User: How can an antibody grip a mostly helical surface where carboxylates, which are costly to strip of water, lie beside nonpolar patches? The target is a plasmid stabilization protein from Actinomycetes.

Target sequence: MSYSVLFRHNAERDAERAQDWYSLHAPEQVDRFTDDLAATITSIRQSPYAFRVLRRDARRAALRIFPYLVWYRIHDELQVIEVLAVVHQRQEHERLQSHLD

Starting antibody Fv: VH: EVQLQQSGAELVRPGASVKLSCTASGFTFTSKYLHWVKQRPEQGLEWIGRIYPSSGNTRYAPKFQDKATITADTSSNTAYLQLSSLTSEDTAVYYCTRRVSGWMRTMDYWGQGTTLTVSS VL: DIQMTQTTSSLSASLGDRVTISCRASQDILFHLNWYQQKPDGTVKLLIYYATDLQSGVPSRFSGSGSGTDYSLTISNLEQEDIATYFCQQGLKRPLTFGGGTKVEIK

This is the structural model for those sequences.
């Protein structure tokens, strides 16, 4: 039994905004960003508990190449990983507050 | 409601070129990847390539690199597939599709398809 | 390129049957597996994405399973409207590739 992955609405918008930014300012990087994000989500799905709880009940995984962080929560009974936010490292504090609630 | 409206059936001669269109509505055209897919009964479904409309950035399957050209017109919310030097192998139904999200290569909406017949 | 294989090209089943369609990738695709339904009139719809996730508006009788190289689509209670050809597709690496399709018919 594997976990399903659910993006909170704001987390989908986070990912879209990041991709829009790369598509306009560094279009050669947009596919690499997409691959890095997708690989990070897949790592979370394969090993949800590999990353420690860092705030409340949320866990954090960093992308390998790009300066972005994926915040997520595990719902054990439902076998769901809820992606709470996809945030740039420099904006983590402010955006984390708005997305964890 | 998301819609991808494709141009009508085409009958063309070998050696010619054709330009198929796909007009999008119900979503922000510039913020989603659009893909083209070829279908022949014996060959199944083949991914041709994709475009990100705001930048015009494209990627093609190697098989179609010298056959297909994908463009987009953001003022009309229309993507195009141009096929050159047509042969009977290009006779197929061509679909335009939309990618579901920014992190998955999954096509959540498909146009109705355009039948292209290449015949002498 | 990642090859996608659906060894069963067509199958016949009775209304109400459980139908399972298999798809195999030539290498690990890490859950990047999608299922599409093509109706006889040519219309194509997404059913399942990321191996197991049901697309909005798709009946709950459809489910996806699998990991690694081996994936399946299950229709738990076959209905008349499920007469269609079902395609798997990998989204891990470009070029994106599809299985050959499995046509489901009612006996």

Advisor: The structures and binding outcomes here are all computed rather than measured. Numbering is sequential along each chain; HC and LC mark the antibody's heavy and light chains, and unmarked residues are the target's.

Initially, HC Lys32 pairs with Glu16 and HC Arg105 with Asp35, while HC Arg50, HC Arg59 and LC Arg94 surround Asp31. HC Trp103, LC Phe31 and LC Tyr50 supply much of the packing.

User: Categorise the first trial, HC S101W: affinity-enhancing, affinity-reducing or affinity-neutral.

Advisor: Predicted affinity-neutral, so the starting design stays. In CDR-H3, serine only grazes Glu12, whereas tryptophan lies against Phe7, Glu12 and Ala15. The extra contact brings no clear benefit.

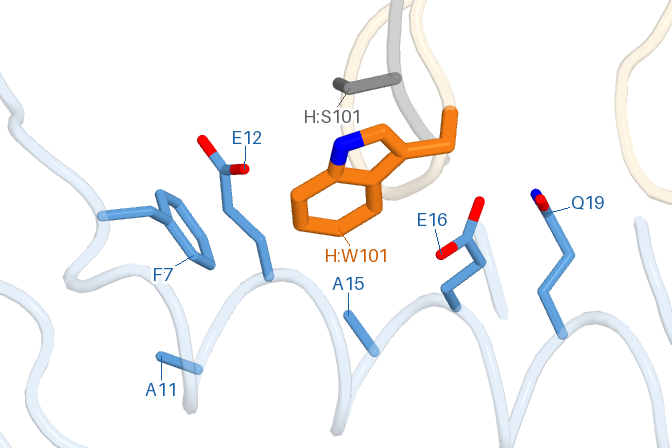
HC S101W near Phe7, Glu12 and Ala15, with the old side chain gray, the new one orange and target residues blue. Dashes in these pictures mark polar contacts in a single prediction; only those that persist from model to model count as bonds in the text.

User: Is HC S55K worth synthesizing for tighter binding?

Advisor: No, it is predicted to bind worse and is dropped. This CDR-H2 serine sits at the edge of Ser23. The lysine variant has no reliable placement, so crowding by the longer chain is only a guess.

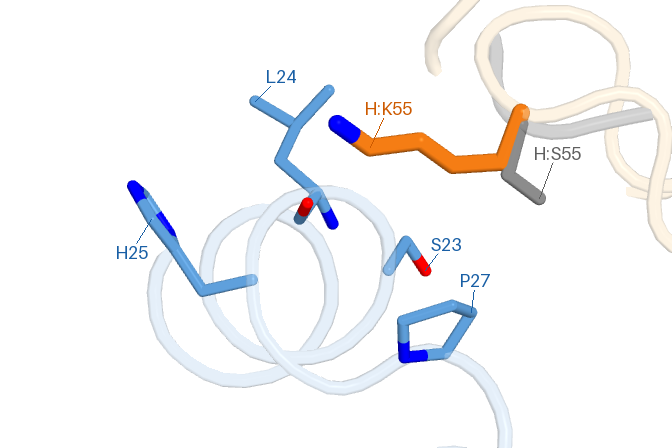
HC S55K overlaid on the earlier pose, near Ser23 and Leu24.

User: Compared with the best design so far, does HC N57Y improve binding?

Advisor: Yes, predicted binding improves, and the edit is kept. Asparagine in CDR-H2 hardly reaches Pro27, but tyrosine rests against it, and aromatic faces generally suit proline rings. Nearby, HC Tyr52 gains packing with Leu24, and HC Ser55 hydrogen-bonds to the Ser23 backbone.

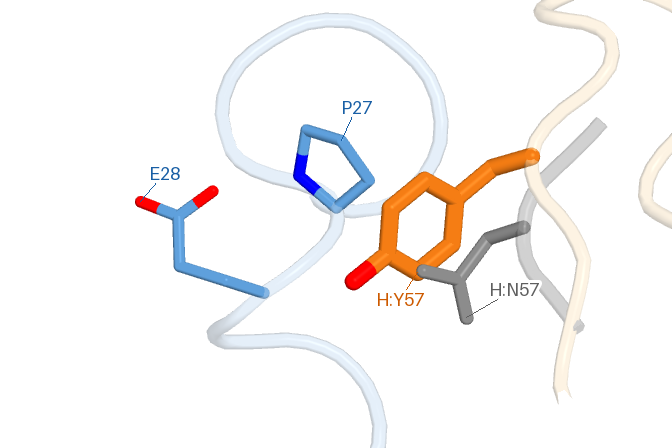
HC N57Y beside Pro27 and Glu28.

User: How would you categorise HC K32H/W103V?

Advisor: Strongly affinity-reducing in the prediction, and discarded. No dependable pose emerges. Histidine is a poor stand-in for the CDR-H1 lysine's salt bridge to Glu16, and valine is probably too small to cover Phe7, Leu37, Ala38 and Ile41 as tryptophan does. Either could be responsible.

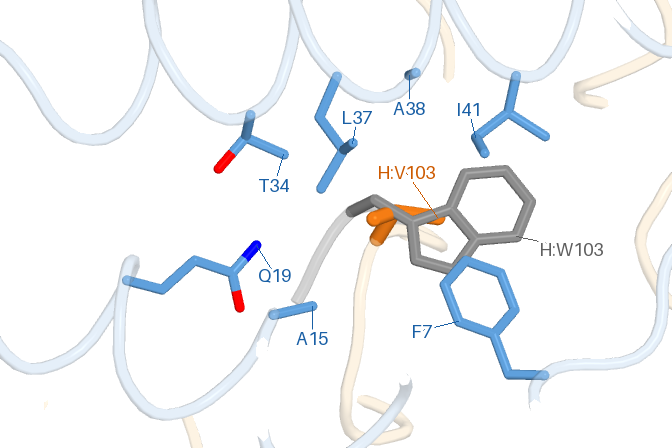
HC W103V with Phe7, Leu37, Ala38 and Ile41.

User: Is HC Y52H with LC F31Q worth making?

Advisor: No, expect much weaker binding; neither is kept. HC Tyr52 hydrogen-bonds to Asp20 and lies against Ser23 and Leu24, while LC Phe31, in CDR-L1, covers Thr42, Arg45 and Gln46. Smaller, more polar replacements plausibly weaken both patches, but the variant's pose is too uncertain to tell.

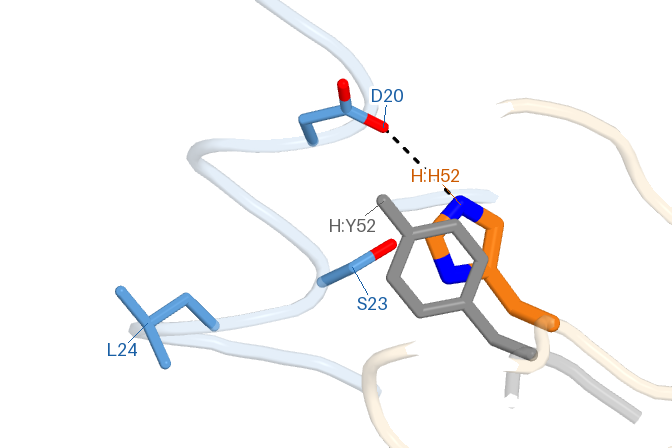
HC Y52H with Asp20, Ser23 and Leu24.

User: Does HC L34M/S54R improve on the best design so far?

Advisor: Yes, modelled binding improves, and both edits carry forward. At HC 54, serine merely brushes Leu24; arginine packs against it and forms a salt bridge with Asp20, though HC Tyr52 loses its Leu24 contact. Neither residue at HC 34 steadily touches the target, so arginine is the likelier contributor, although it is not tested alone.

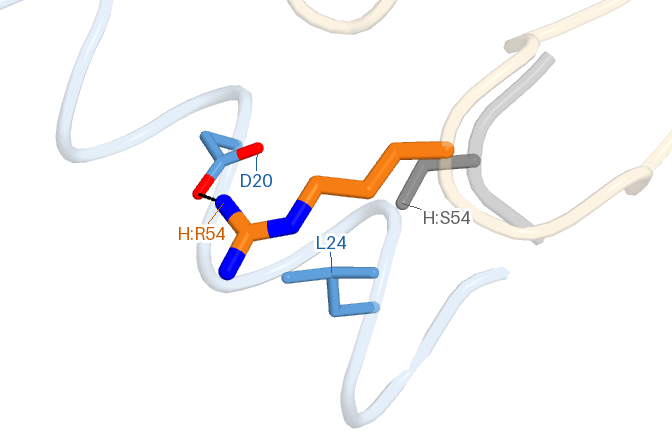
HC S54R with Asp20 and Leu24.

User: Which category fits HC R54M with LC Y50R?

Advisor: Predicted to be sharply affinity-reducing, so both are dropped. Methionine gives up the Asp20 and Leu24 contacts. LC Tyr50, in CDR-L2, packs against Val5 and Arg45 and hydrogen-bonds to Thr42 and, through a backbone contact, Arg45. Its replacement pairs with Glu12 instead, in a shifted pose that loses the Glu16 salt bridge.

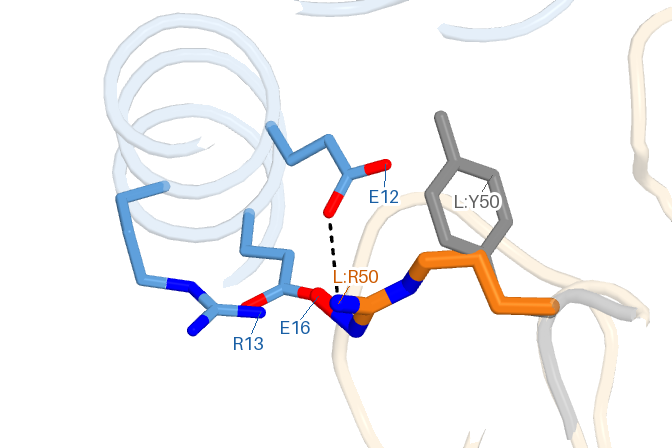
LC Y50R near Glu12 and Glu16, with the old binder overlaid on the new pose.

User: Would LC F31L/Y50W be worth synthesizing?

Advisor: No, it is expected to bind far worse and is set aside. Leucine leaves Thr42, Arg45 and Gln46 for Met1. Tryptophan packs against Val5, Ile41 and Thr42 and keeps the backbone bond with Arg45, but loses the Thr42 hydrogen bond. Similar chemistry apparently does not ensure a similar fit.

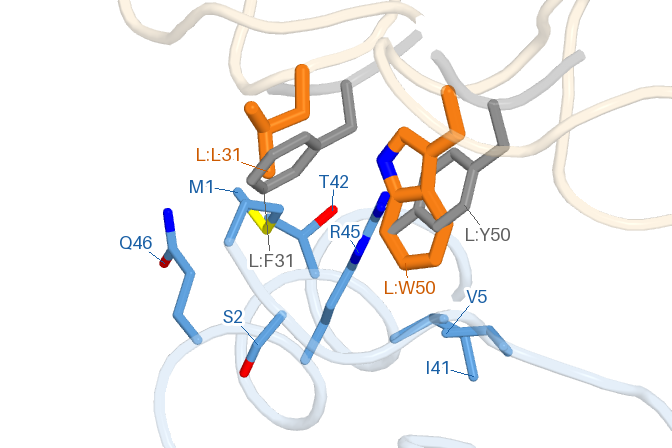
LC F31L/Y50W with Met1, Val5, Thr42 and Arg45.

User: Does LC H32R/Y50D bind better than the best design so far?

Advisor: No, predicted binding declines steeply, and both are rejected. LC His32 only skims Ala38 and Thr42. The edits put charges beside a partly nonpolar patch and remove the tyrosine ring covering Val5. That may be costly, but there is no trustworthy pose to inspect.

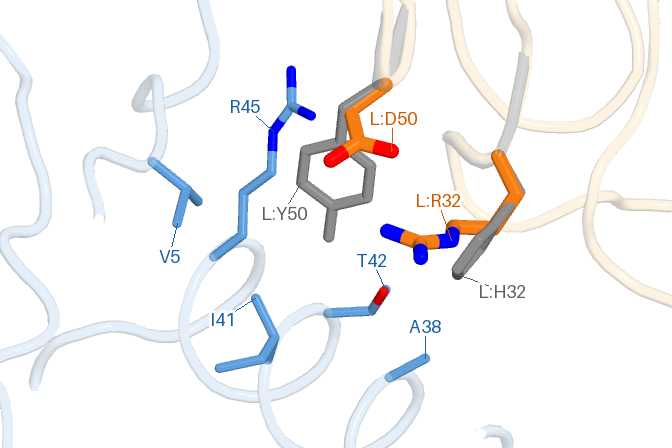
LC H32R/Y50D overlaid on the earlier pose, near Val5, Ala38 and Thr42.

User: Categorise HC G102I.

Advisor: Predicted affinity-reducing, so glycine stays. Isoleucine touches Ala15, Glu16, Gln19 and Thr34, but the backbone hydrogen bond to Gln19 disappears, as does the bond from HC Tyr33 to Ser23. A branched side chain may keep CDR-H3 from sitting closely against the helix.

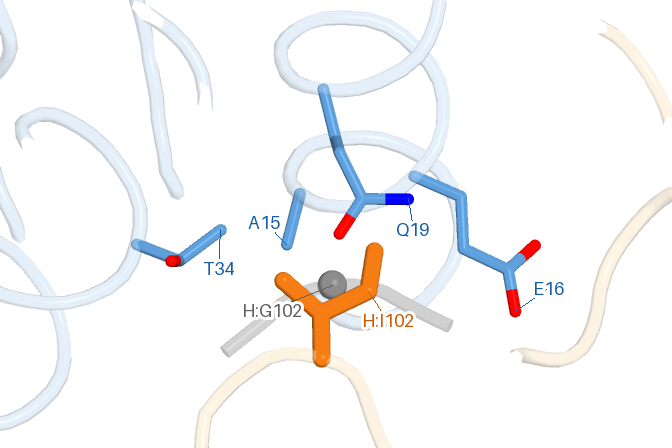
HC G102I among Ala15, Glu16, Gln19 and Thr34.

User: Is HC R105K worth making?

Advisor: Probably not; predicted binding looks unchanged, and the edit is not adopted. This CDR-H3 arginine now bridges both Asp31 and Asp35, while lysine reaches only Asp35. The extra bridge seems dispensable, though neighbouring contacts also rearrange.

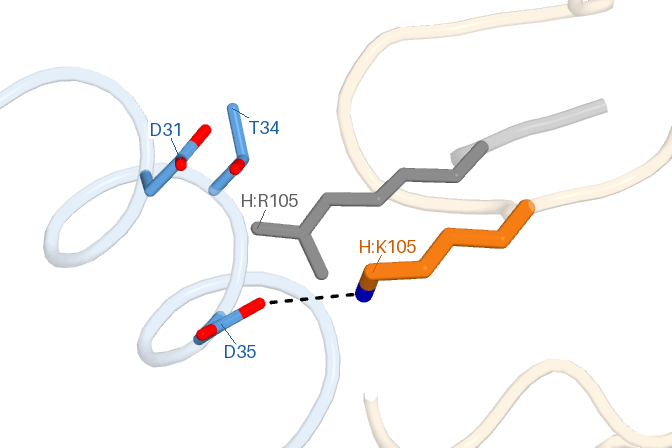
HC R105K with Asp31, Thr34 and Asp35.

User: Does HC S101N with LC F31M improve on the best design so far?

Advisor: No, computed binding falls a long way, and neither stays. Asparagine loses the contact serine now makes with Glu16, and methionine keeps no lasting hold on Thr42, Arg45 or Gln46. A flexible chain may substitute poorly for a flat ring, but the two effects cannot be separated.

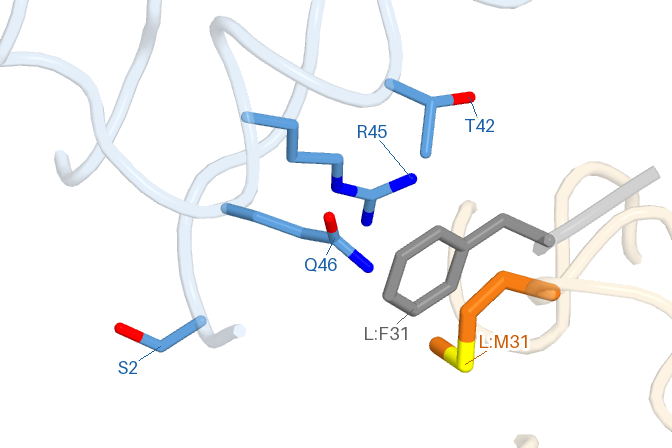
LC F31M near Thr42, Arg45 and Gln46.

User: How do you classify HC Y57F with LC Y50K?

Advisor: As strongly affinity-reducing by prediction; both are discarded. The pose shifts, with phenylalanine meeting Glu28 instead of Pro27 and lysine leaving the tyrosine's patch to pair with Glu12. This echoes LC Y50R, suggesting that a positive charge here favors a poorer placement.

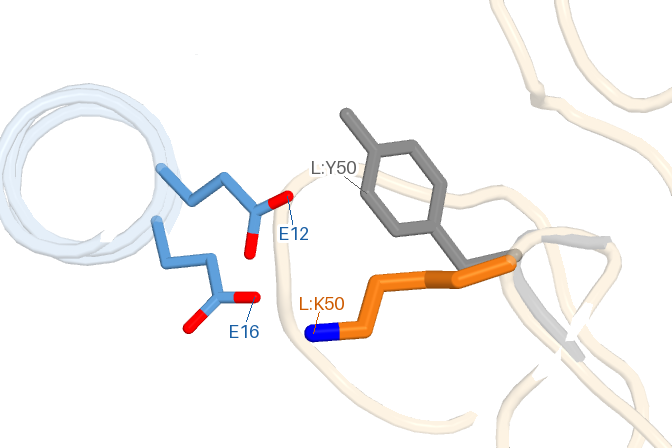
LC Y50K near Glu12 and Glu16, with the old binder overlaid on the new pose.

User: Is HC R99Q worth synthesizing?

Advisor: No, it is predicted to bind far worse, so arginine remains. Arginine hydrogen-bonds to Gln19 from the base of CDR-H3, and the shorter glutamine makes no stable contact. HC Tyr33 also loses Gln19 and Ser23, suggesting that arginine supports a wider network.

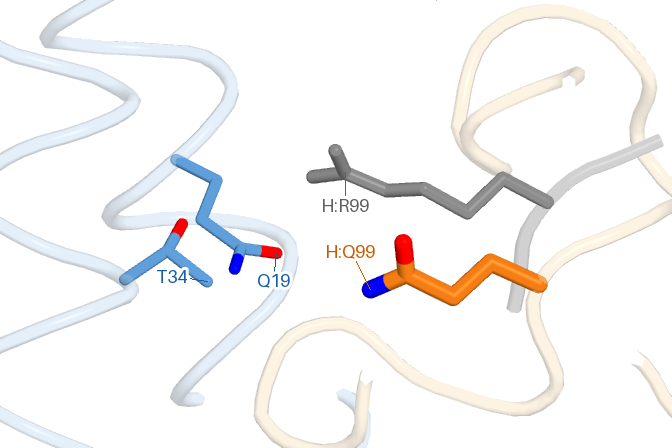
HC R99Q near Gln19 and Thr34.

User: Against the best design so far, does HC K32R with LC F31T improve binding?

Advisor: No, modelled binding is much weaker, and both are dropped. Arginine preserves the Glu16 salt bridge, whereas threonine only grazes Arg45 where phenylalanine also covers Thr42 and Gln46. The missing ring is the likelier cause.

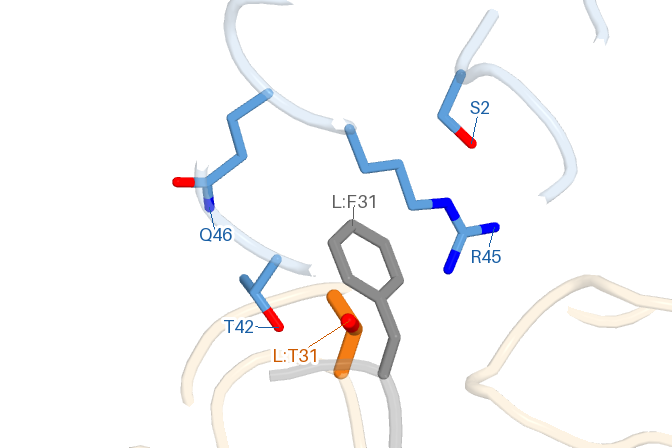
LC F31T near Thr42, Arg45 and Gln46.

User: Categorise HC M107L with LC L30Q.

Advisor: Predicted affinity-enhancing, and both carry forward. The contacts do not explain it: in CDR-H3, neither residue at HC 107 steadily touches the target, and in CDR-L1 both leucine and glutamine only brush Thr42.

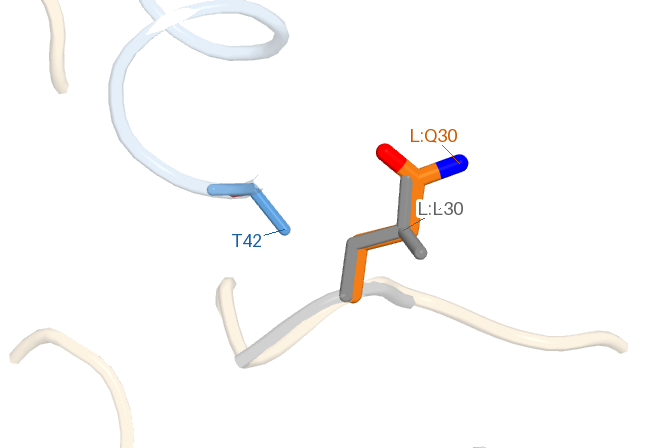
LC L30Q beside Thr42.

User: Is HC R105Y with LC R94Y worth making?

Advisor: Yes, likely worth it: predicted binding improves, and both are kept. HC Tyr105 trades the Asp31 and Asp35 salt bridges for packing against Thr34 and a hydrogen bond to Asp35. LC Tyr94, in CDR-L3, keeps the packing against Asp31 without the salt bridge. HC Arg50 and HC Arg59 still pair with Asp31, so further positive charge may be redundant. Neither edit is tested alone.

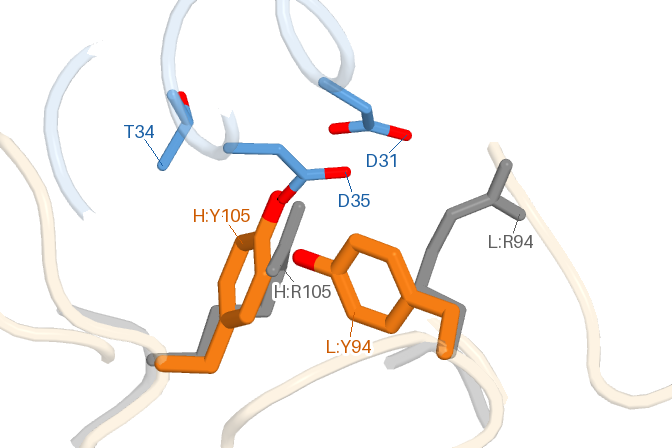
HC R105Y and LC R94Y with Asp31, Thr34 and Asp35.

User: Which design is best overall, and what does this target want?

Advisor: The best combines HC L34M/S54R/N57Y/R105Y/M107L with LC L30Q/R94Y. It is predicted to bind far better than the start, with a confidently modelled interface.

Final sequence: VH: EVQLQQSGAELVRPGASVKLSCTASGFTFTSKYMHWVKQRPEQGLEWIGRIYPRSGYTRYAPKFQDKATITADTSSNTAYLQLSSLTSEDTAVYYCTRRVSGWMYTLDYWGQGTTLTVSS VL: DIQMTQTTSSLSASLGDRVTISCRASQDIQFHLNWYQQKPDGTVKLLIYYATDLQSGVPSRFSGSGSGTDYSLTISNLEQEDIATYFCQQGLKYPLTFGGGTKVEIK

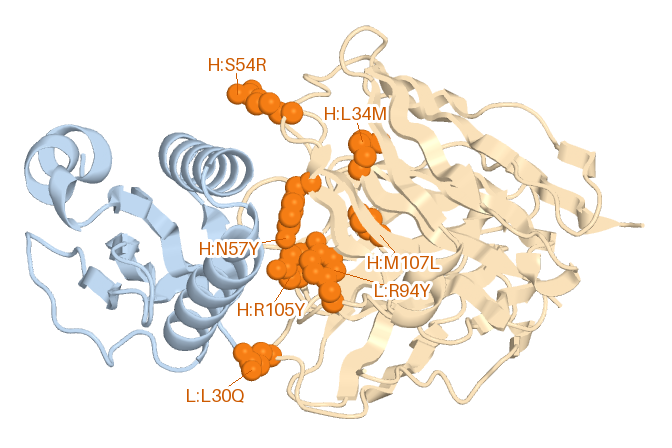
The whole final complex, with the target pale blue, the binder pale orange and side chains that differ from the start as orange spheres.

The predictions favor aromatic coverage: HC Trp103 on the nonpolar patch around Phe7 and Ile41, HC Tyr57 on Pro27, and LC Phe31 and LC Tyr50 around Thr42 and Arg45. Every variant replacing either light-chain ring fares far worse, though each carries a second edit.

Around Gln19, Asp20 and Ser23, they favor hydrogen bonds from HC Arg99, HC Gly102, HC Tyr33 and HC Tyr52. Arginine suits HC 54 opposite Asp20 and HC 50 and 59 opposite Asp31, while tyrosines together do better at HC 105 and LC 94.

They disfavor lysine at HC 55, glutamine at HC 99, isoleucine at HC 102 and charge at LC 50. Added bulk or a new salt bridge tends not to pay when it displaces contacts already in place.